Biochemist: A histidine sits among the arginines of a helix on the transcriptional regulatory protein KdpE, and an 86-residue minibinder is modelled against that surface.

The target sequence is MGDTAAPFALGDLVIDYAQRRVEIADQPVHLTPIEYEMLRVLSLNGGRPLTHEQLLRRVWRVTHSGDPQVVRTHMRRLRRKLGDDADSPRYIFTEPRVGYRMPEAEVVD

The starting binder is PRFDLDFDLSSDDPNFTDEEFSRALMIVLYYRRHGLGSPEADRLIGEVVAVVDADDSSEEADRELSRAMVRALRAIKRDQEAAAAQ

How do they meet?

Structural biologist: The binder's first helix lies across that histidine, His74, and the target's Val70 and Thr73. Acidic binder residues pair with the target's Arg76, Arg77, Arg80 and Lys81. All structures and outcomes here are predictions, with no measured affinities behind them.

Biochemist: Each mutant is compared with the baseline, the best design so far. Do S22E, V49S and S57P together weaken or strengthen the binder's grip?

Structural biologist: They are predicted to strengthen it, and become the baseline. In helix 1, Ser22 hydrogen-bonded to the target's His74. The longer Glu22 packs against His74 and Ile34 and hydrogen-bonds to the target's Thr32, despite negative Glu35 nearby. In helix 2, Ser49 hydrogen-bonds to the target's Gln69, which valine only grazed. Loop residue Pro57 keeps serine's backbone bond to the target's Arg80. No substitution can take sole credit.

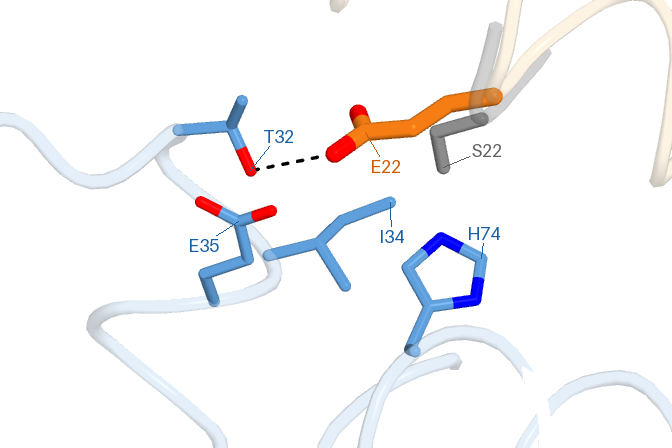
S22E beside the target's Thr32, Ile34, Glu35 and His74, with the old side chain gray, the new one orange and target residues blue. Throughout, dashed lines are the polar contacts of just the one model drawn; some don't hold up in repeat predictions, and the text doesn't count them.

Biochemist: What is the expected effect of F21Y, D53W and E59S?

Structural biologist: They are expected to diminish binding greatly, and no reliable pose emerges. Previously, the binder's Phe21 rested on the target's Thr73 and Arg77, Asp53 bonded to Gln69 and Arg72, and Glu59 lay against Arg80. Removing acids beside arginines may contribute.

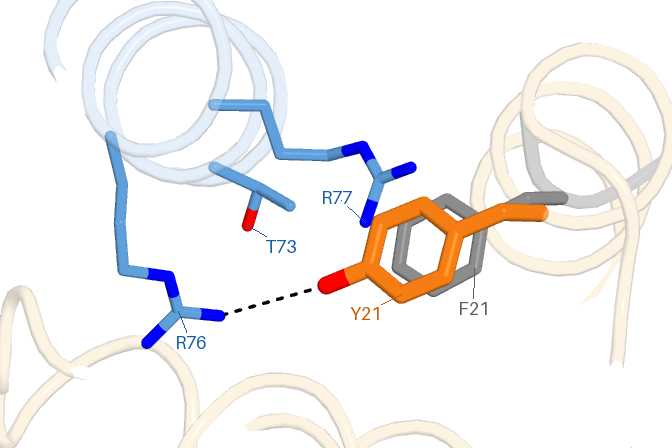
F21Y with the target's Thr73, Arg76 and Arg77.

Biochemist: With E22D and P57Y, would binding suffer?

Structural biologist: Yes, predicted binding suffers. Asp22 keeps the charge but trades the target's Thr32 and Ile34 for hydrogen bonds to Trp60 and His74, probably because it is shorter. Tyr57 adds packing on the target's Arg76 and Ala86, yet the pair still falls behind.

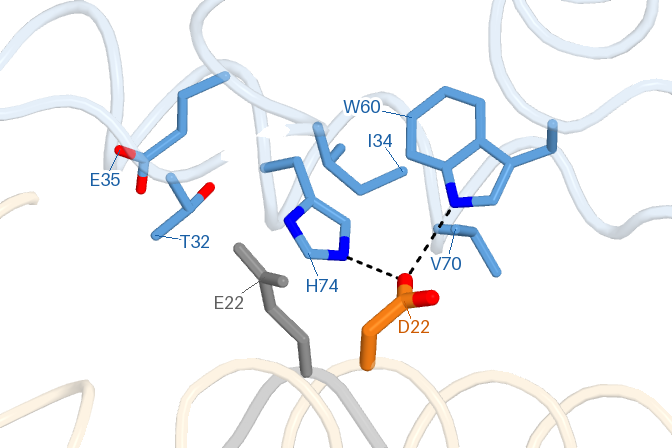
E22D with the target's Thr32, Ile34, Trp60 and His74.

Biochemist: What would you anticipate from F21I and R33K?

Structural biologist: A steep predicted decline, with no trustworthy placement of the binder. Isoleucine removes the flat ring that lay on the target's Thr73 and Arg77. The binder's Arg33 hydrogen-bonded to the target backbone at Ser65 and Gly66, which lysine, with fewer donors, may struggle to match. Either could be responsible.

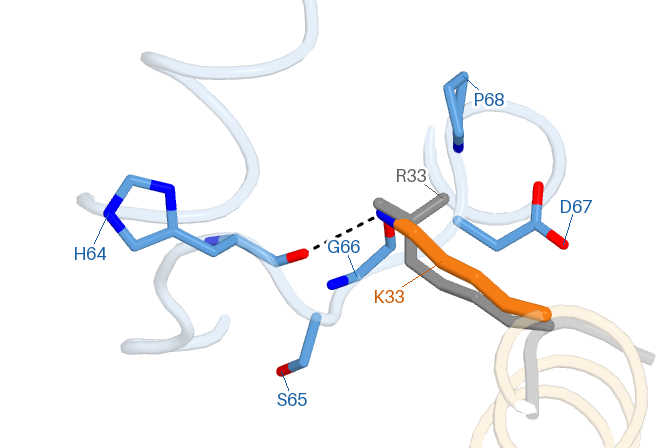
R33K by the target's Ser65, Gly66 and Asp67.

Biochemist: Sort the mutant with E22R, R33H and D53V: stronger, weaker or unchanged?

Structural biologist: Much weaker in the prediction, and its pose is uncertain. It reverses the charge at binder position 22, shortens the side chain that reached the target's Ser65 and Gly66, and removes the acid paired with Arg72. Their effects cannot be separated.

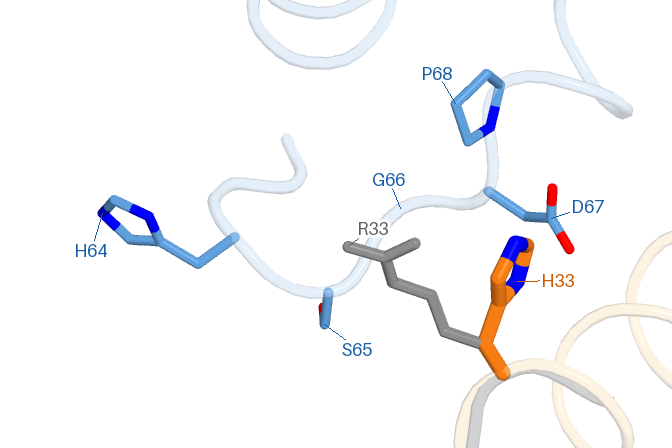
R33H laid onto the earlier design's pose, by the target's Ser65, Gly66 and Asp67.

Biochemist: True or false: with L25H and R32T, the binder falls short of the baseline.

Structural biologist: True, it is predicted to bind less well. Leu25 packed on the target's Thr73; His25 keeps that and adds hydrogen bonds to Gln69 and His74. But threonine at binder position 32 loses arginine's salt bridge to the target's Asp67 and its bond to Gln69, while neighbouring Arg33 slips from Gly66. New hydrogen bonds need not mean a net gain.

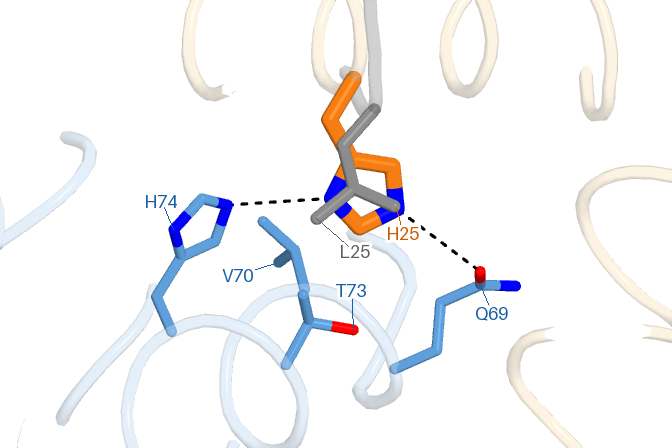
L25H among the target's Gln69, Val70, Thr73 and His74.

Biochemist: Does V52I loosen or tighten the grip?

Structural biologist: It tightens the modelled grip and is carried forward. Both side chains pack from helix 2 against the target's Gln69. Isoleucine's extra carbon may fill the space better, though the contacts show no new partner.

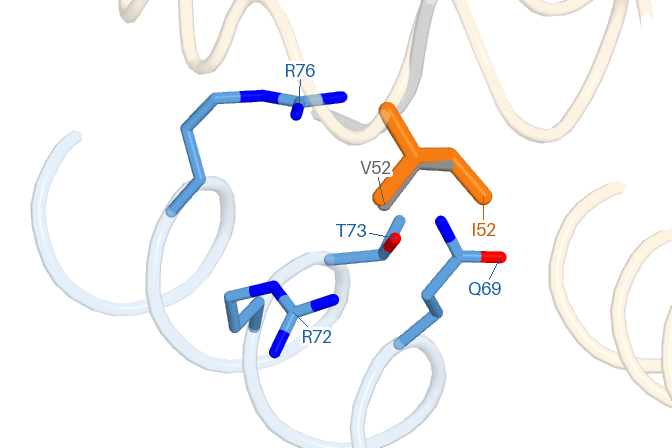
V52I near the target's Gln69, Arg72, Thr73 and Arg76.

Biochemist: How should F21Y, D53Q and E59N affect binding?

Structural biologist: They are expected to reduce it sharply. Tyr21 hydrogen-bonds to the target's Arg76 and stays on Arg77, but leaves Thr73. Neutral Gln53 gives up aspartate's bonds to the target's Gln69 and Arg72, and Asn59 hydrogen-bonds to Arg80 where glutamate packed. Amides may be poor replacements for acids on this positive surface, although the tyrosine could also be costly.

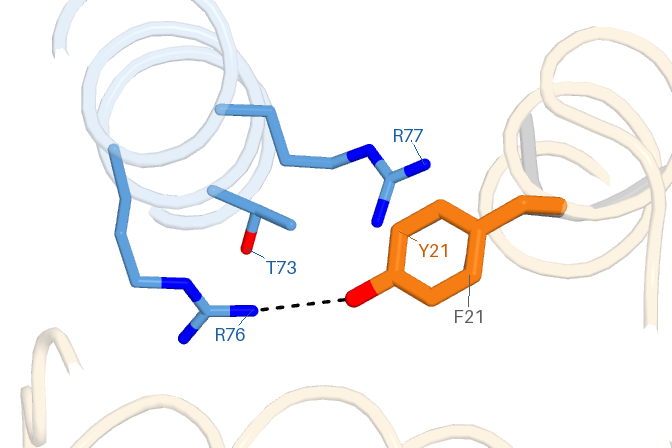
F21Y alongside the target's Thr73, Arg76 and Arg77.

Biochemist: Would E22S with I52V hurt binding?

Structural biologist: Yes, according to the prediction. Both restore starting residues. Ser22 bonds to the target's His74 but no longer reaches Thr32. Val52 still touches the target's Gln69, while the binder's Ser49 loses its backbone bond there.

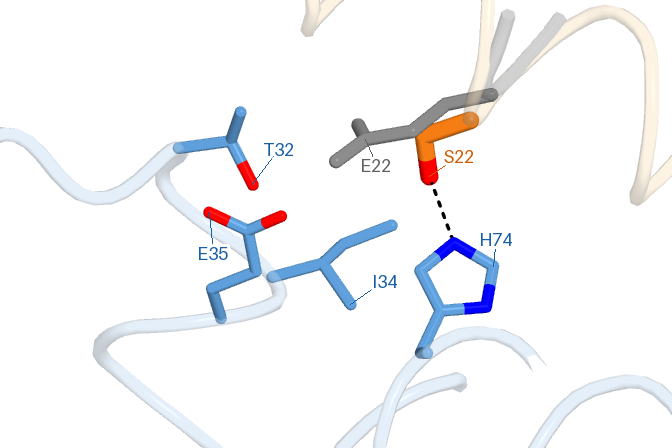
E22S with the target's Thr32, Ile34, Glu35 and His74.

Biochemist: What outcome do you anticipate for E22Y alone?

Structural biologist: A large decline in computed binding. The ring settles on the target's Trp60 and Val70, abandoning glutamate's contacts with Thr32 and His74. Salt bridges from the binder's Asp18 to Lys81 and Arg32 to Asp67 also disappear, suggesting that the bulk disturbs how the whole helix sits.

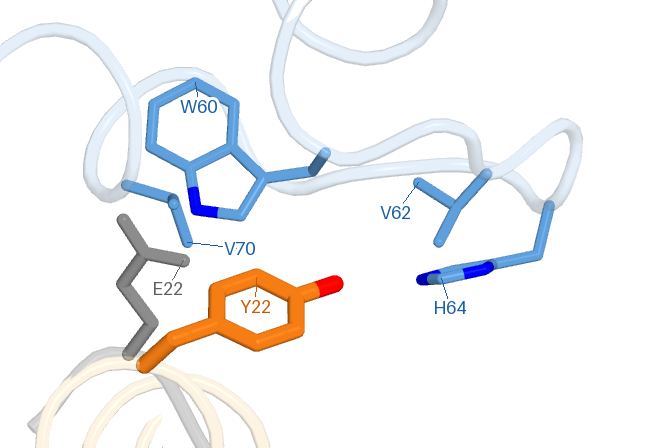
E22Y with the target's Trp60, Val62, His64 and Val70, the old binder laid onto the new pose.

Biochemist: Which bin takes E19Y with R32K: stronger, weaker or unchanged?

Structural biologist: Stronger, as modelled, and both join the baseline. The binder's Lys32 retains arginine's salt bridge to the target's Asp67 and hydrogen-bonds to Gln69, as arginine did in an earlier model. Neither residue at binder position 19 makes a lasting target contact, so the source of the gain is unclear.

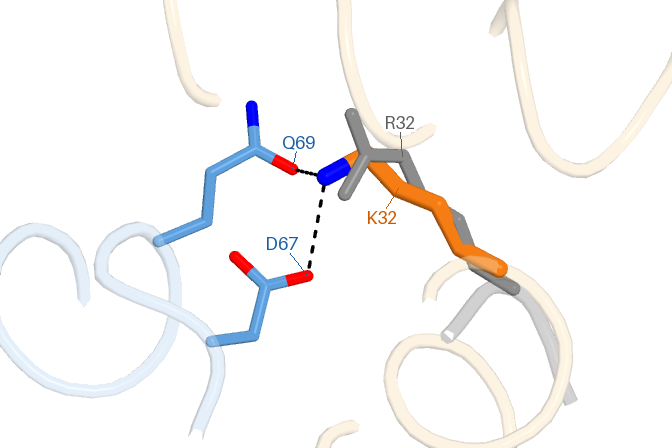
R32K facing the target's Asp67 and Gln69.

Biochemist: True or false: E22S on its own leaves binding below this baseline.

Structural biologist: True, predicted binding is far poorer. Serine hydrogen-bonds to the target's Trp60 and His74 instead of Thr32. The binder's Asp18 picks up a bond to that threonine but releases Lys81, and the binder's Lys32 parts from Asp67. This isolates the value of Glu22, which appears to hold contacts along the helix in register.

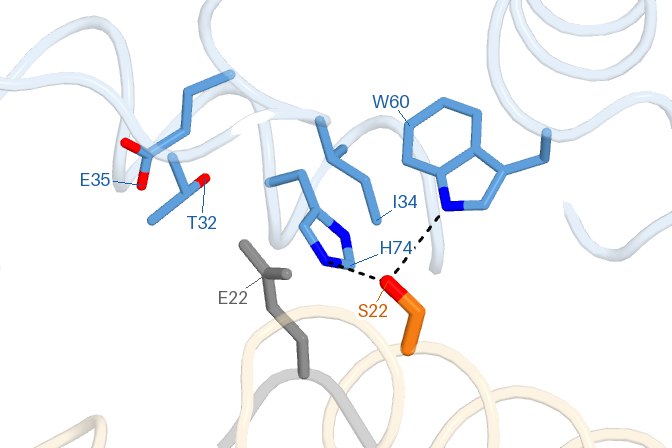
E22S among the target's Thr32, Ile34, Trp60 and His74.

Biochemist: Do F21V and L25F strengthen or weaken the hold?

Structural biologist: They weaken the predicted hold severely, leaving no dependable pose. The binder's Phe21 and Leu25 sit a helical turn apart, both against the target's Thr73. Shrinking one and enlarging the other plausibly spoils that fit, even though both stay hydrophobic.

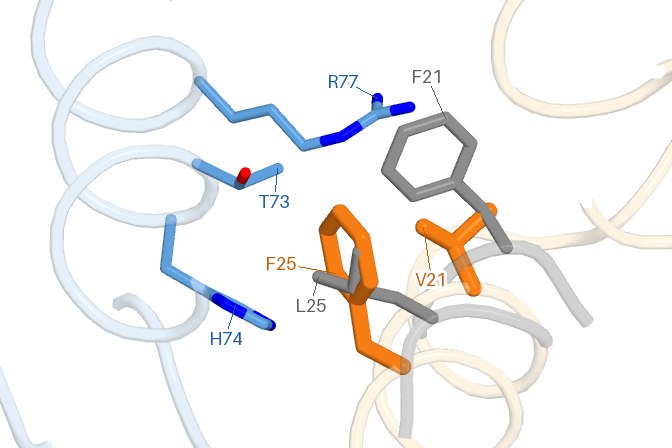
L25F and F21V with the target's Thr73, His74 and Arg77.

Biochemist: What effect is expected from L29M and A75V?

Structural biologist: They are expected to enhance binding, and both are kept. Met29 packs on the target's Asp67 and Val70, as leucine did, but no longer on Gln69. Binder position 75, in helix 3, has no steady target contact either way. Methionine's flexibility or better packing within the binder might help, but the contacts don't explain the gain.

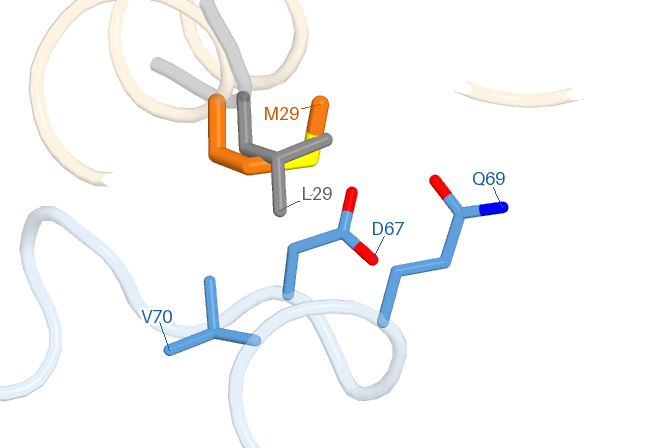
L29M against the target's Asp67, Gln69 and Val70.

Biochemist: If E22S and S49Q were made, would binding suffer?

Structural biologist: Yes, badly, in the prediction, and the binder shifts position. Ser22 again exchanges the target's Thr32 for bonds to Trp60 and His74, and the salt bridges to Lys81 and Asp67 break. Gln49 loses serine's hydrogen bonds to the target's Gln69. Since E22S was already costly alone, the share due to S49Q is unknown.

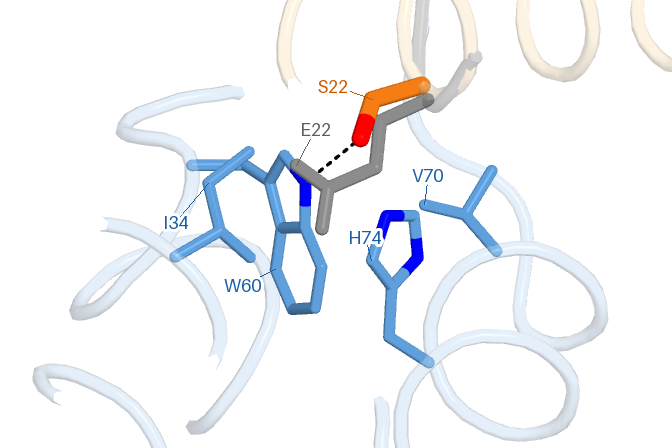
E22S with the target's Ile34, Trp60, Val70 and His74, the old binder laid onto the new pose.

Biochemist: What would you foresee for E22W and K32H?

Structural biologist: A major drop in modelled binding. Trp22 packs on the target's Ile34 and Trp60 without glutamate's bond to Thr32. The binder's His32, shorter than lysine and mostly neutral, loses Asp67 and Gln69. The binder's Asp18 also gives up its salt bridges to the target's Arg77 and Lys81.

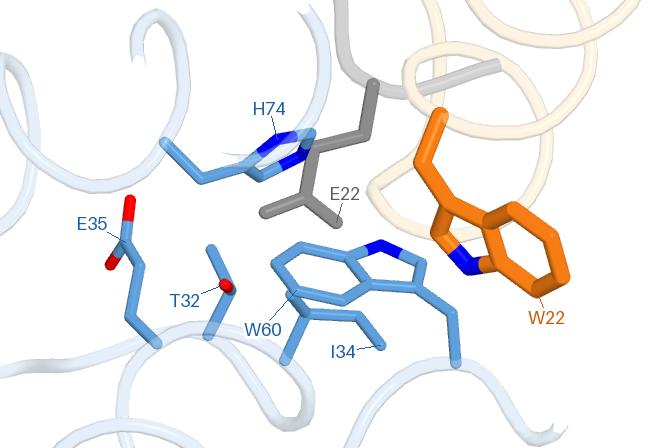
E22W with the target's Thr32, Ile34, Trp60 and His74.

Biochemist: And E22A: stronger, weaker or no change?

Structural biologist: A much weaker predicted binder. Alanine cannot make glutamate's hydrogen bond and only brushes the target's Ile34, Trp60 and His74. The binder's Asp18 again leaves Arg77 and Lys81 for the target's Thr32 and Ile34. With little bulk to clash, the likely cost is the missing glutamate itself.

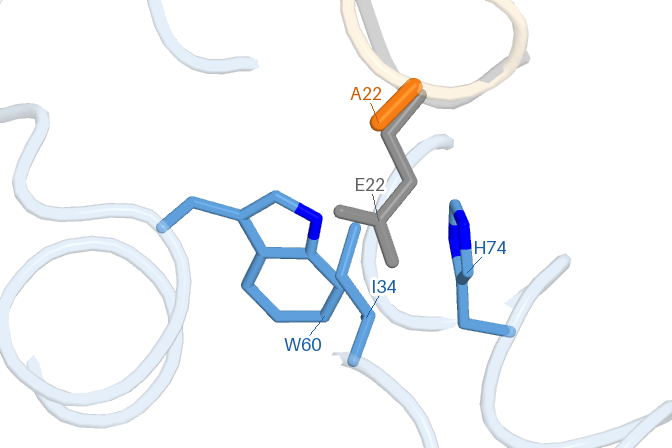
E22A with the target's Ile34, Trp60 and His74, the old binder laid onto the new pose.

Biochemist: Which design comes out best overall?

Structural biologist: The one carrying E19Y, S22E, L29M, R32K, V49S, V52I, S57P and A75V. It is predicted to bind far better than the start, with a confidently modelled interface.

Its sequence is PRFDLDFDLSSDDPNFTDYEFERALMIVMYYKRHGLGSPEADRLIGEVSAVIDADDPSEEADRELSRAMVRALRVIKRDQEAAAAQ

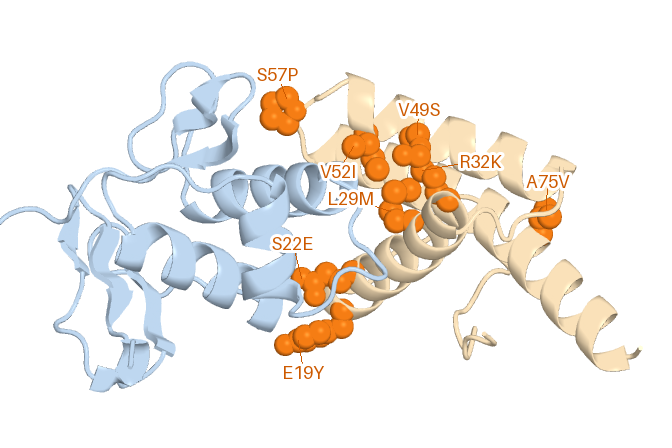
The whole final complex, with the target pale blue, the binder pale orange and side chains that differ from the start as orange spheres.

Biochemist: So what does this target want from a binder?

Structural biologist: The predictions most clearly favor glutamate at binder position 22, apparently long and polar enough to lie over the target's His74 and bond to Thr32. Further along helix 1, they favor hydrophobic Phe21, Leu25 and Met29 over the target's Arg77, Thr73 and Val70, then positive Lys32 and Arg33 against its Ser65 to Asp67 loop.

The target's Gln69 suits the binder's small, polar Ser49 and branched Ile52. Around its basic patch, the best model places binder acids: Asp18 with Arg77 and Lys81, Asp53 with Arg72, Asp55 with Arg76, and Glu59 and Asp62 by Arg80.

The predictions argue against short or aromatic side chains at binder position 22. They also caution against replacing Phe21 or Arg33, removing the charge at 32, or neutralizing Asp53 and Glu59, though those changes appear only in combinations, so their individual costs remain uncertain.